User: The target is the antirestriction protein ArdR: MKAIVTIAQLIEALRSTAAKWRAGNQEHREGVVLVWDGEVYGWKNELRDPDSERPSAYALDKAGLIFRAEGGDDYNGAKAWVAVDPDTQ

The starting antibody Fv, numbered sequentially along each chain, is: VH: EVQLVQSGAEVKKPGSSVKVSCKASGGTFSDSDISWVRQAPGQGLEWMGVIDVAAGITNYAQKFQGRVTITADESTSTAYMELSSLRSEDTAVYYCARGNPKGRRGGFLYWGQGTLVTVSS VL: NFMLTQPHSVSESPGKTVTISCTRSSGSIGSGYVQWYQQRPGSAPTTVIYEEGSRPSGVPDRFSGSIDSSSNSASLTISGLKTEDEADYYCQSYDKSIDSYVFGGGTKLTVL

Co-folded model of the target and the binder:
Amino acid sequence: MKAIVTIAQLIEALRSTAAKWRAGNQEHREGVVLVWDGEVYGWKNELRDPDSERPSAYALDKAGLIFRAEGGDDYNGAKAWVAVDPDTQ
Amino acid sequence: EVQLVQSGAEVKKPGSSVKVSCKASGGTFSDSDISWVRQAPGQGLEWMGVIDVAAGITNYAQKFQGRVTITADESTSTAYMELSSLRSEDTAVYYCARGNPKGRRGGFLYWGQGTLVTVSS
Amino acid sequence: NFMLTQPHSVSESPGKTVTISCTRSSGSIGSGYVQWYQQRPGSAPTTVIYEEGSRPSGVPDRFSGSIDSSSNSASLTISGLKTEDEADYYCQSYDKSIDSYVFGGGTKLTVL
Repeated sequence: MKAIVTIAQLIEALRSTAAKWRAGNQEHREGVVLVWDGEVYGWKNELRDPDSERPSAYALDKAGLIFRAEGGDDYNGAKAWVAVDPDTQ
Repeated sequence: EVQLVQSGAEVKKPGSSVKVSCKASGGTFSDSDISWVRQAPGQGLEWMGVIDVAAGITNYAQKFQGRVTITADESTSTAYMELSSLRSEDTAVYYCARGNPKGRRGGFLYWGQGTLVTVSS
Repeated sequence: NFMLTQPHSVSESPGKTVTISCTRSSGSIGSGYVQWYQQRPGSAPTTVIYEEGSRPSGVPDRFSGSIDSSSNSASLTISGLKTEDEADYYCQSYDKSIDSYVFGGGTKLTVL
């Protein structure tokens, strides 16, 4: 039986993953940590260029705000960064 | 772990062709692009072209358009680069390179060991 | 399309910090990921920085990558310089407009 992942559980997991990465990469205090399938794959100095990322990749800023790459496809990359709001379903 | 193992060195005459292979192991072959990069003696790195293995789409640097053909065989996890109409200035080490399987088209994370192609009369 | 310009050579003493620049000629440095490759004589390149600021497994944290939008450049910084860091270093970025990978001309790092 698959575990049910709520939006709150997803946000907590992403924040924990990004915080762990930043602890080992302290030269990168700003910018966004990029997460795919629960693992950090990159970092950028700011939230930009969604078409460089796969749809459903996540970006986390220094404050723990979370954005999801949405639209597009794996070949063309995503269309936009969309904020993940814990109050949105 | 991802590894790229290339075919051995070749000596070719001007006007002939060369086909270099690049066998990938580890990870899923179609997860990322395979590029070919060459380096003439004492010179820098020069990108030649790429194949998106999953889509079967190729793109070549304009300098090599019409002379280079890049292919991939998913059943053997092997990419190929064929360069035709060889000239002495094509003498170089040819590398295959593979991007990050988890990311997008950023660049190369894994490199083959290189294949020296010498073109001399 | 754009070019990436690197200094031909840089040098510094062991234990010091060196910065190698990579300046993009047109369009924003941030519009493509910047990678850094190390190449020792007679060897294949290896990746020391990928996707702007990330290090592959096994690359020490004294290697770091960054970009600066005001100078339209990327930098590779190597702190605590060691003699084994003596190598050629190449930056690389992706030009989405022509689906092409662009390399800098390379920088020879000499460790005195």

Model: The structures and binding effects here are predicted rather than measured, and may be mistaken.

User: What's light-chain G53N likely to do to binding?

Model: Likely diminish it, so the starting design remains the template. The backbone of Gly53, in CDR-L2, hydrogen-bonds to target His28. The variant has no reliable pose, but one inference is that this close approach leaves little room for a side chain.

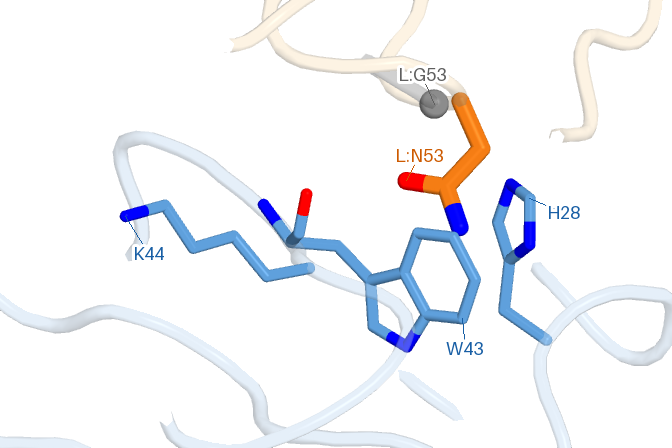
Light-chain G53N is overlaid on the template's pose, with the old residue gray, the new orange, and target His28, Trp43 and Lys44 blue. Only one of the repeated predictions is pictured each time, with dashes for its possible hydrogen bonds; the description keeps to bonds found in a majority of the models.

User: Does the antibody bind better with heavy-chain G103S and light-chain E52D?

Model: No, it's predicted to bind worse. Heavy-chain Gly103, in CDR-H3, only grazes target Tyr41 and Arg54. Light-chain Glu52, in CDR-L2, rests against target Trp43, hydrogen-bonds to the Asn45 backbone and forms a salt bridge with Arg48. The variant's contacts are uncertain, and this pair alone can't apportion blame.

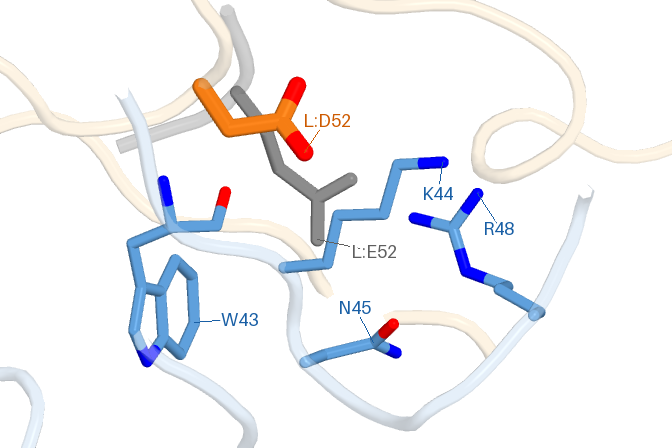
Light-chain E52D is shown with target Trp43, Lys44, Asn45 and Arg48.

User: Is light-chain R55F likely to make the antibody stickier?

Model: No, likely less sticky. Arg55, in CDR-L2, hydrogen-bonds to target Asn25 and pairs with the negative Glu27. No dependable pose emerges, but phenylalanine's uncharged ring can supply neither interaction, which may explain the loss.

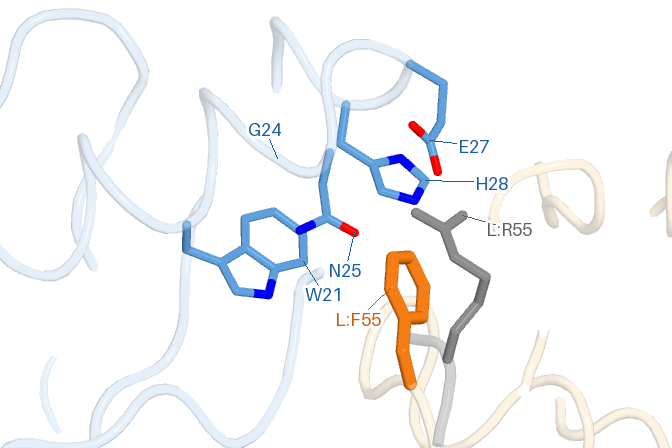
Light-chain R55F is overlaid on the template's pose near target Asn25 and Glu27.

User: Would light-chain G30W hurt binding?

Model: Yes, it's predicted to hurt. Gly30, in CDR-L1, uses its backbone to hydrogen-bond to target Arg48. Tryptophan's placement is unclear, though it may crowd that contact or disfavor a loop shape that glycine allows.

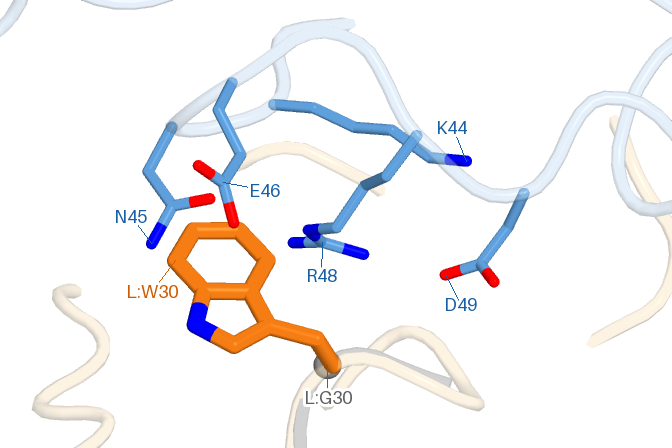
Light-chain G30W is superimposed on the template's pose near target Arg48 and Asp49.

User: Is heavy-chain R105P likely to be harmful to binding?

Model: Yes, likely harmful. Arg105, in CDR-H3, lies against target Tyr75. The variant can't be placed reliably, but proline removes the long side chain and constrains the backbone, and either could matter.

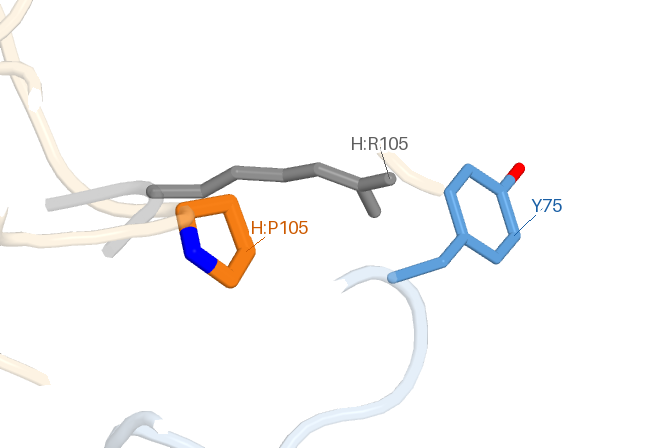
Heavy-chain R105P is overlaid on the template's pose beside target Tyr75.

User: Does light-chain E52D alone reduce the antibody's hold?

Model: Yes, the predicted hold is reduced. Aspartate keeps the charge but is one carbon shorter. With no trustworthy pose, I can only infer that glutamate's length is needed to reach target Arg48 and the Asn45 backbone together.

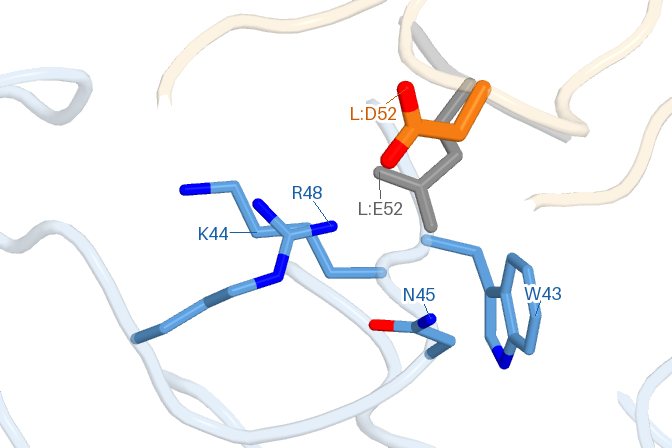
Light-chain E52D is superimposed on the template's pose near target Trp43, Asn45 and Arg48.

User: What are heavy-chain K102Y and light-chain E52D likely to do to binding?

Model: Likely diminish it. Heavy-chain Lys102, in CDR-H3, forms a salt bridge with target Glu39, which tyrosine can't reproduce. The new contacts are unresolved, and since E52D is unfavorable alone, tyrosine's own effect is unknown.

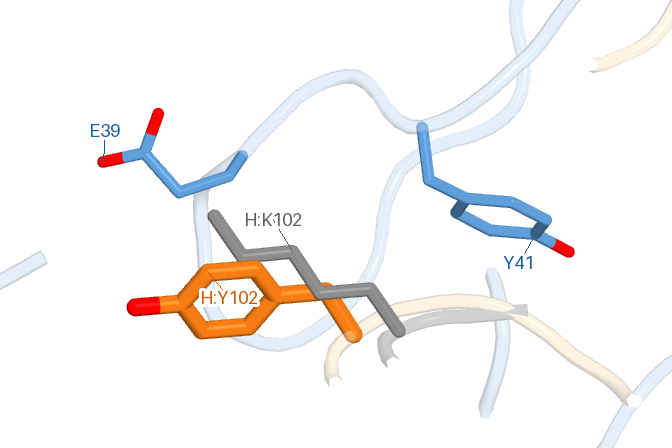
Heavy-chain K102Y is shown with target Glu39 and Tyr41.

User: Does the antibody bind better with light-chain E52D and S54I?

Model: No, it's expected to bind worse. Ser54, in CDR-L2, only brushes target Trp21 and the stretch from Tyr41 to Trp43. Without a credible pose, I can't say whether isoleucine fits there, and E52D could account for the decline.

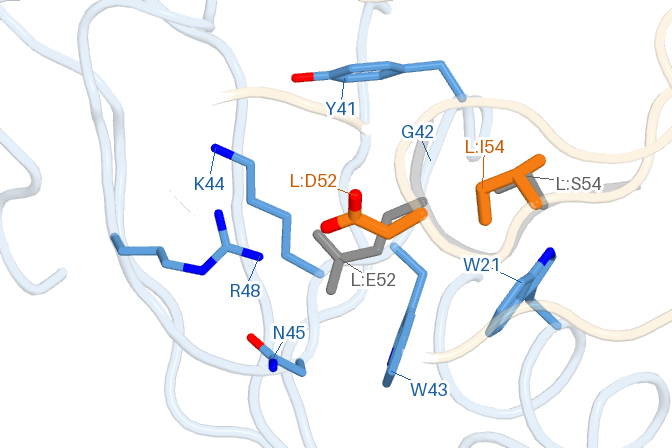
Light-chain E52D and S54I are overlaid on the template's pose near target Trp21, Tyr41, Trp43 and Arg48.

User: Are heavy-chain K102G and light-chain E52Q likely to make it stickier?

Model: No, likely less sticky, so the template is still the starting design. These replacements remove the charges that pair with target Glu39 and Arg48. Losing those salt bridges is a plausible cause, but the pose is uncertain and neither replacement is tested alone.

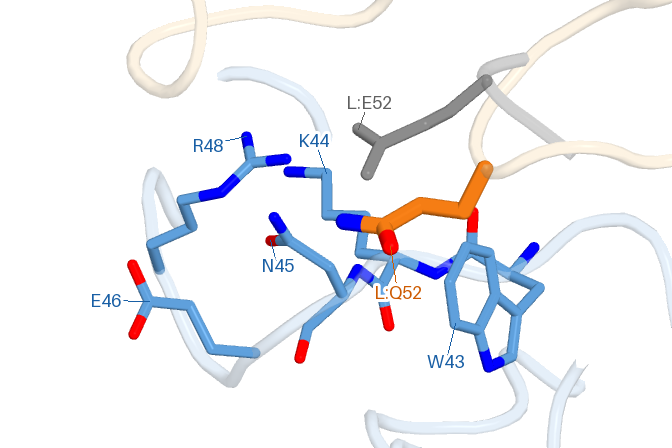
Light-chain E52Q is superimposed on the template's pose near target Trp43, Asn45 and Arg48.

User: Would light-chain E51N hurt binding?

Model: No, it's predicted to help, and this variant becomes the template. Glu51, in CDR-L2, leans on target Tyr41, whereas asparagine hydrogen-bonds to that residue's backbone. An amide suits the exposed backbone of a strand, which may explain the gain here. Elsewhere, light-chain Lys96 loses its packing against target Asp51.

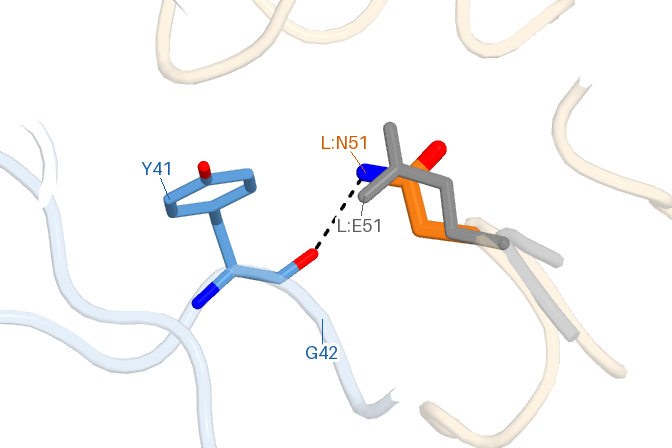
Light-chain E51N is shown with target Tyr41 and Gly42.

User: Is heavy-chain G103R likely to be harmful to binding?

Model: Yes, likely harmful, so it isn't kept. Arginine settles against target Tyr41, which glycine hardly reaches. However, heavy-chain Arg104 loses its packing against target Arg54, and light-chain Arg55 loses a hydrogen bond to the target's Gly24 backbone. The new contact apparently doesn't repay those losses.

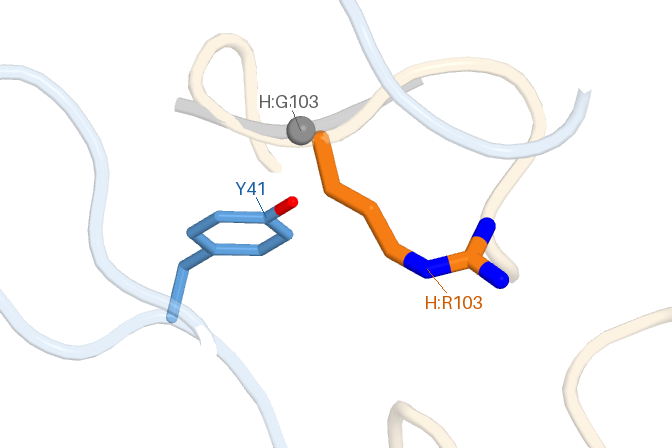
Heavy-chain G103R is shown beside target Tyr41.

User: Does the antibody bind better with heavy-chain G99S and light-chain S54M?

Model: Yes, predicted binding is better, and both join the template. Light-chain Ser54 hydrogen-bonds to the target's Gly42 backbone in the previous template. Methionine instead nestles against target Trp21, Val40, Tyr41 and Gly42, a largely hydrophobic patch suited to a flexible, nonpolar side chain. Light-chain Asn51 also gains a backbone-to-backbone hydrogen bond with target Trp43.

Heavy-chain position 99, in CDR-H3, makes no lasting target contact before or after. It could still influence the loop, so the credit belongs to the pair.

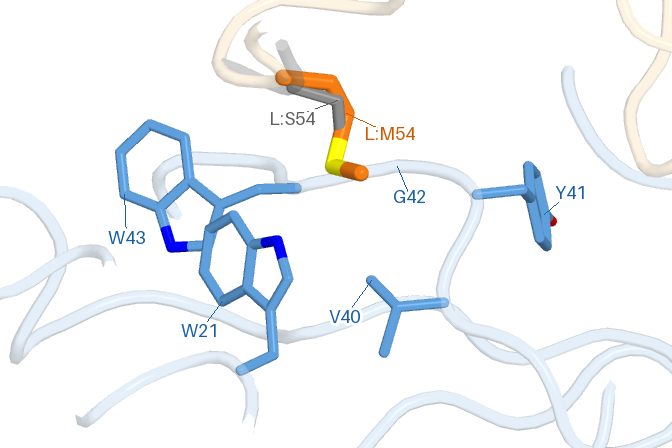
Light-chain S54M is shown with target Trp21, Val40, Tyr41, Gly42 and Trp43.

User: What are light-chain Y50F and N51L likely to do to binding?

Model: Likely diminish it greatly, so the template stands. Framework position 50 only skims target Tyr41 with either ring. Leu51 sits against target Tyr41 and Gly42 but lacks asparagine's hydrogen bonds to the Tyr41 and Trp43 backbones.

Heavy-chain Arg104 also loses its hydrogen bond to the target's Asp51 backbone and its packing against Glu53 and Arg54, while heavy-chain Arg105 gains contact with target Ser52. This wider disturbance may explain the large drop, which can't be assigned to either replacement alone.

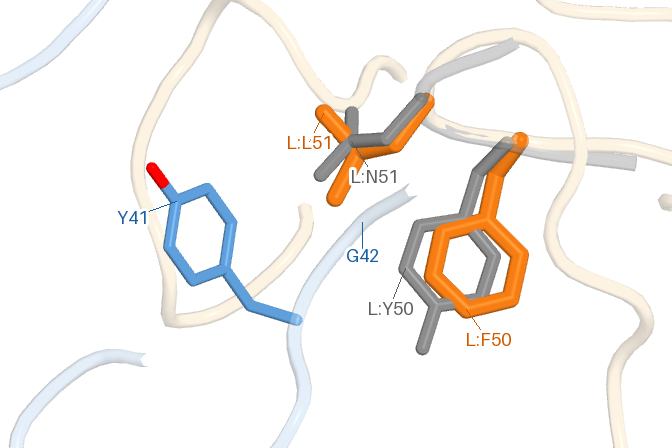
Light-chain Y50F and N51L are shown with target Tyr41 and Gly42.

User: Does the antibody bind better with light-chain N51E?

Model: Yes, it's predicted to, and this becomes the template. Glutamate gives up the hydrogen bond to the target's Tyr41 backbone, but lies against Tyr41 and Gly42 and keeps the backbone pairing with Trp43. Light-chain Asp99, in CDR-L3, gains a hydrogen bond to target Tyr75.

This undoes the earlier favorable E51N. The preference seems to depend on heavy-chain Ser99, light-chain Met54 or both, though the contacts don't fully explain the reversal.

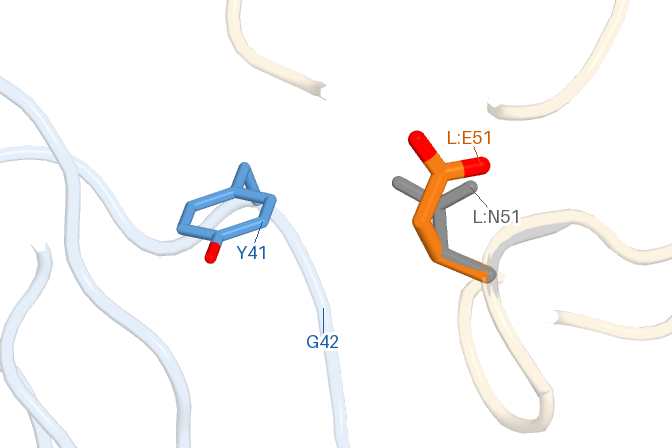
Light-chain N51E is shown with target Tyr41 and Gly42.

User: Is light-chain G30P likely to make it stickier?

Model: No, likely far less sticky, so glycine stays. Proline retains the backbone hydrogen bond to target Arg48 and adds packing there, while light-chain Asp99 loses its bond to target Tyr75. These changes hardly explain so large a drop. Since tryptophan also fares worse, CDR-L1 may need glycine's small size or backbone freedom.

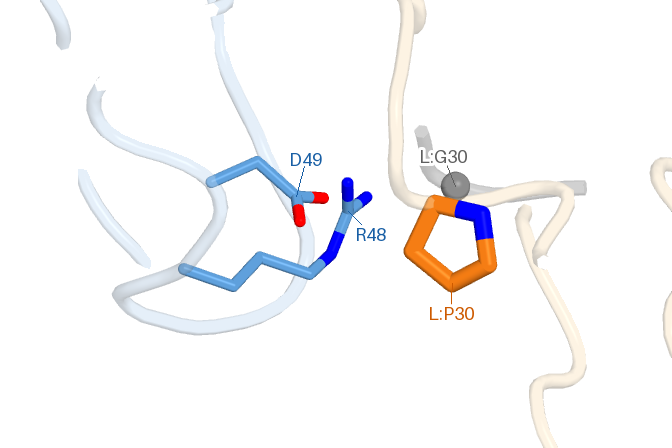
Light-chain G30P is shown with target Arg48 and Asp49.

User: Would heavy-chain R104S hurt binding?

Model: Yes, it's predicted to hurt badly, and the template is unchanged. Arg104, in CDR-H3, hydrogen-bonds to the backbones of target Asp51, Asp74 and Tyr75, and presses against Glu53, Arg54, Asn76 and Gly77. The variant has no reliable pose, but serine is probably too short to bridge these target loops.

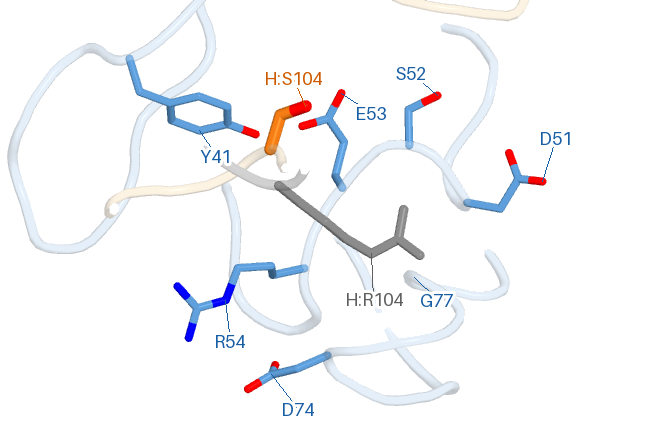
Heavy-chain R104S is shown with target Asp51, Glu53, Arg54, Asp74 and Gly77.

User: Which design is best overall?

Model: The design with heavy-chain G99S and light-chain S54M, and light-chain Glu51 restored, is predicted to bind far better than the start: VH: EVQLVQSGAEVKKPGSSVKVSCKASGGTFSDSDISWVRQAPGQGLEWMGVIDVAAGITNYAQKFQGRVTITADESTSTAYMELSSLRSEDTAVYYCARSNPKGRRGGFLYWGQGTLVTVSS VL: NFMLTQPHSVSESPGKTVTISCTRSSGSIGSGYVQWYQQRPGSAPTTVIYEEGMRPSGVPDRFSGSIDSSSNSASLTISGLKTEDEADYYCQSYDKSIDSYVFGGGTKLTVL

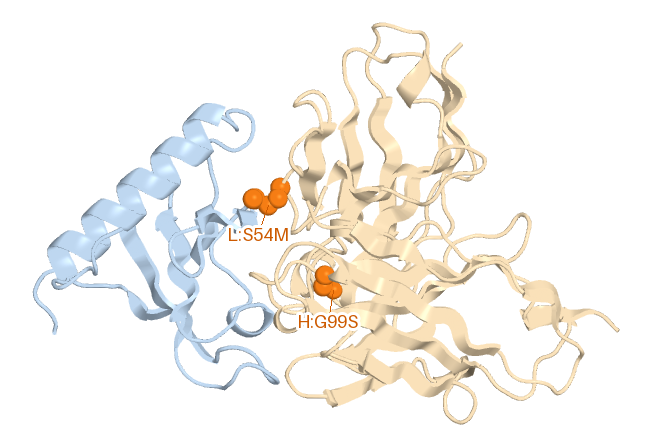
The final complex shows the target in pale blue and the antibody in pale orange, with side chains that differ from the start as orange spheres.

User: What does this target want from a binder?

Model: The predictions favor long, positive side chains in CDR-H3: heavy-chain Arg104 bridging the target's loops, Arg105 beside target Tyr75, and probably Lys102 opposite target Glu39.

In CDR-L2, they favor light-chain Glu52 reaching target Arg48, and light-chain Arg55 meeting target Asn25 and Glu27. Nonpolar light-chain Met54 suits the patch around target Trp21, in company with heavy-chain Ser99. In that setting, light-chain position 51 prefers glutamate to asparagine. Light-chain Tyr33, Lys96 and Asp99 also contact the target, though no variant tests them.

The predictions argue against shortening or neutralizing the charged anchors, adding bulk at light-chain Gly30 and Gly53 or heavy-chain Gly103, and putting proline at light-chain position 30 or heavy-chain position 105. Extra packing alone isn't enough, especially when the contacts of heavy-chain Arg104 suffer.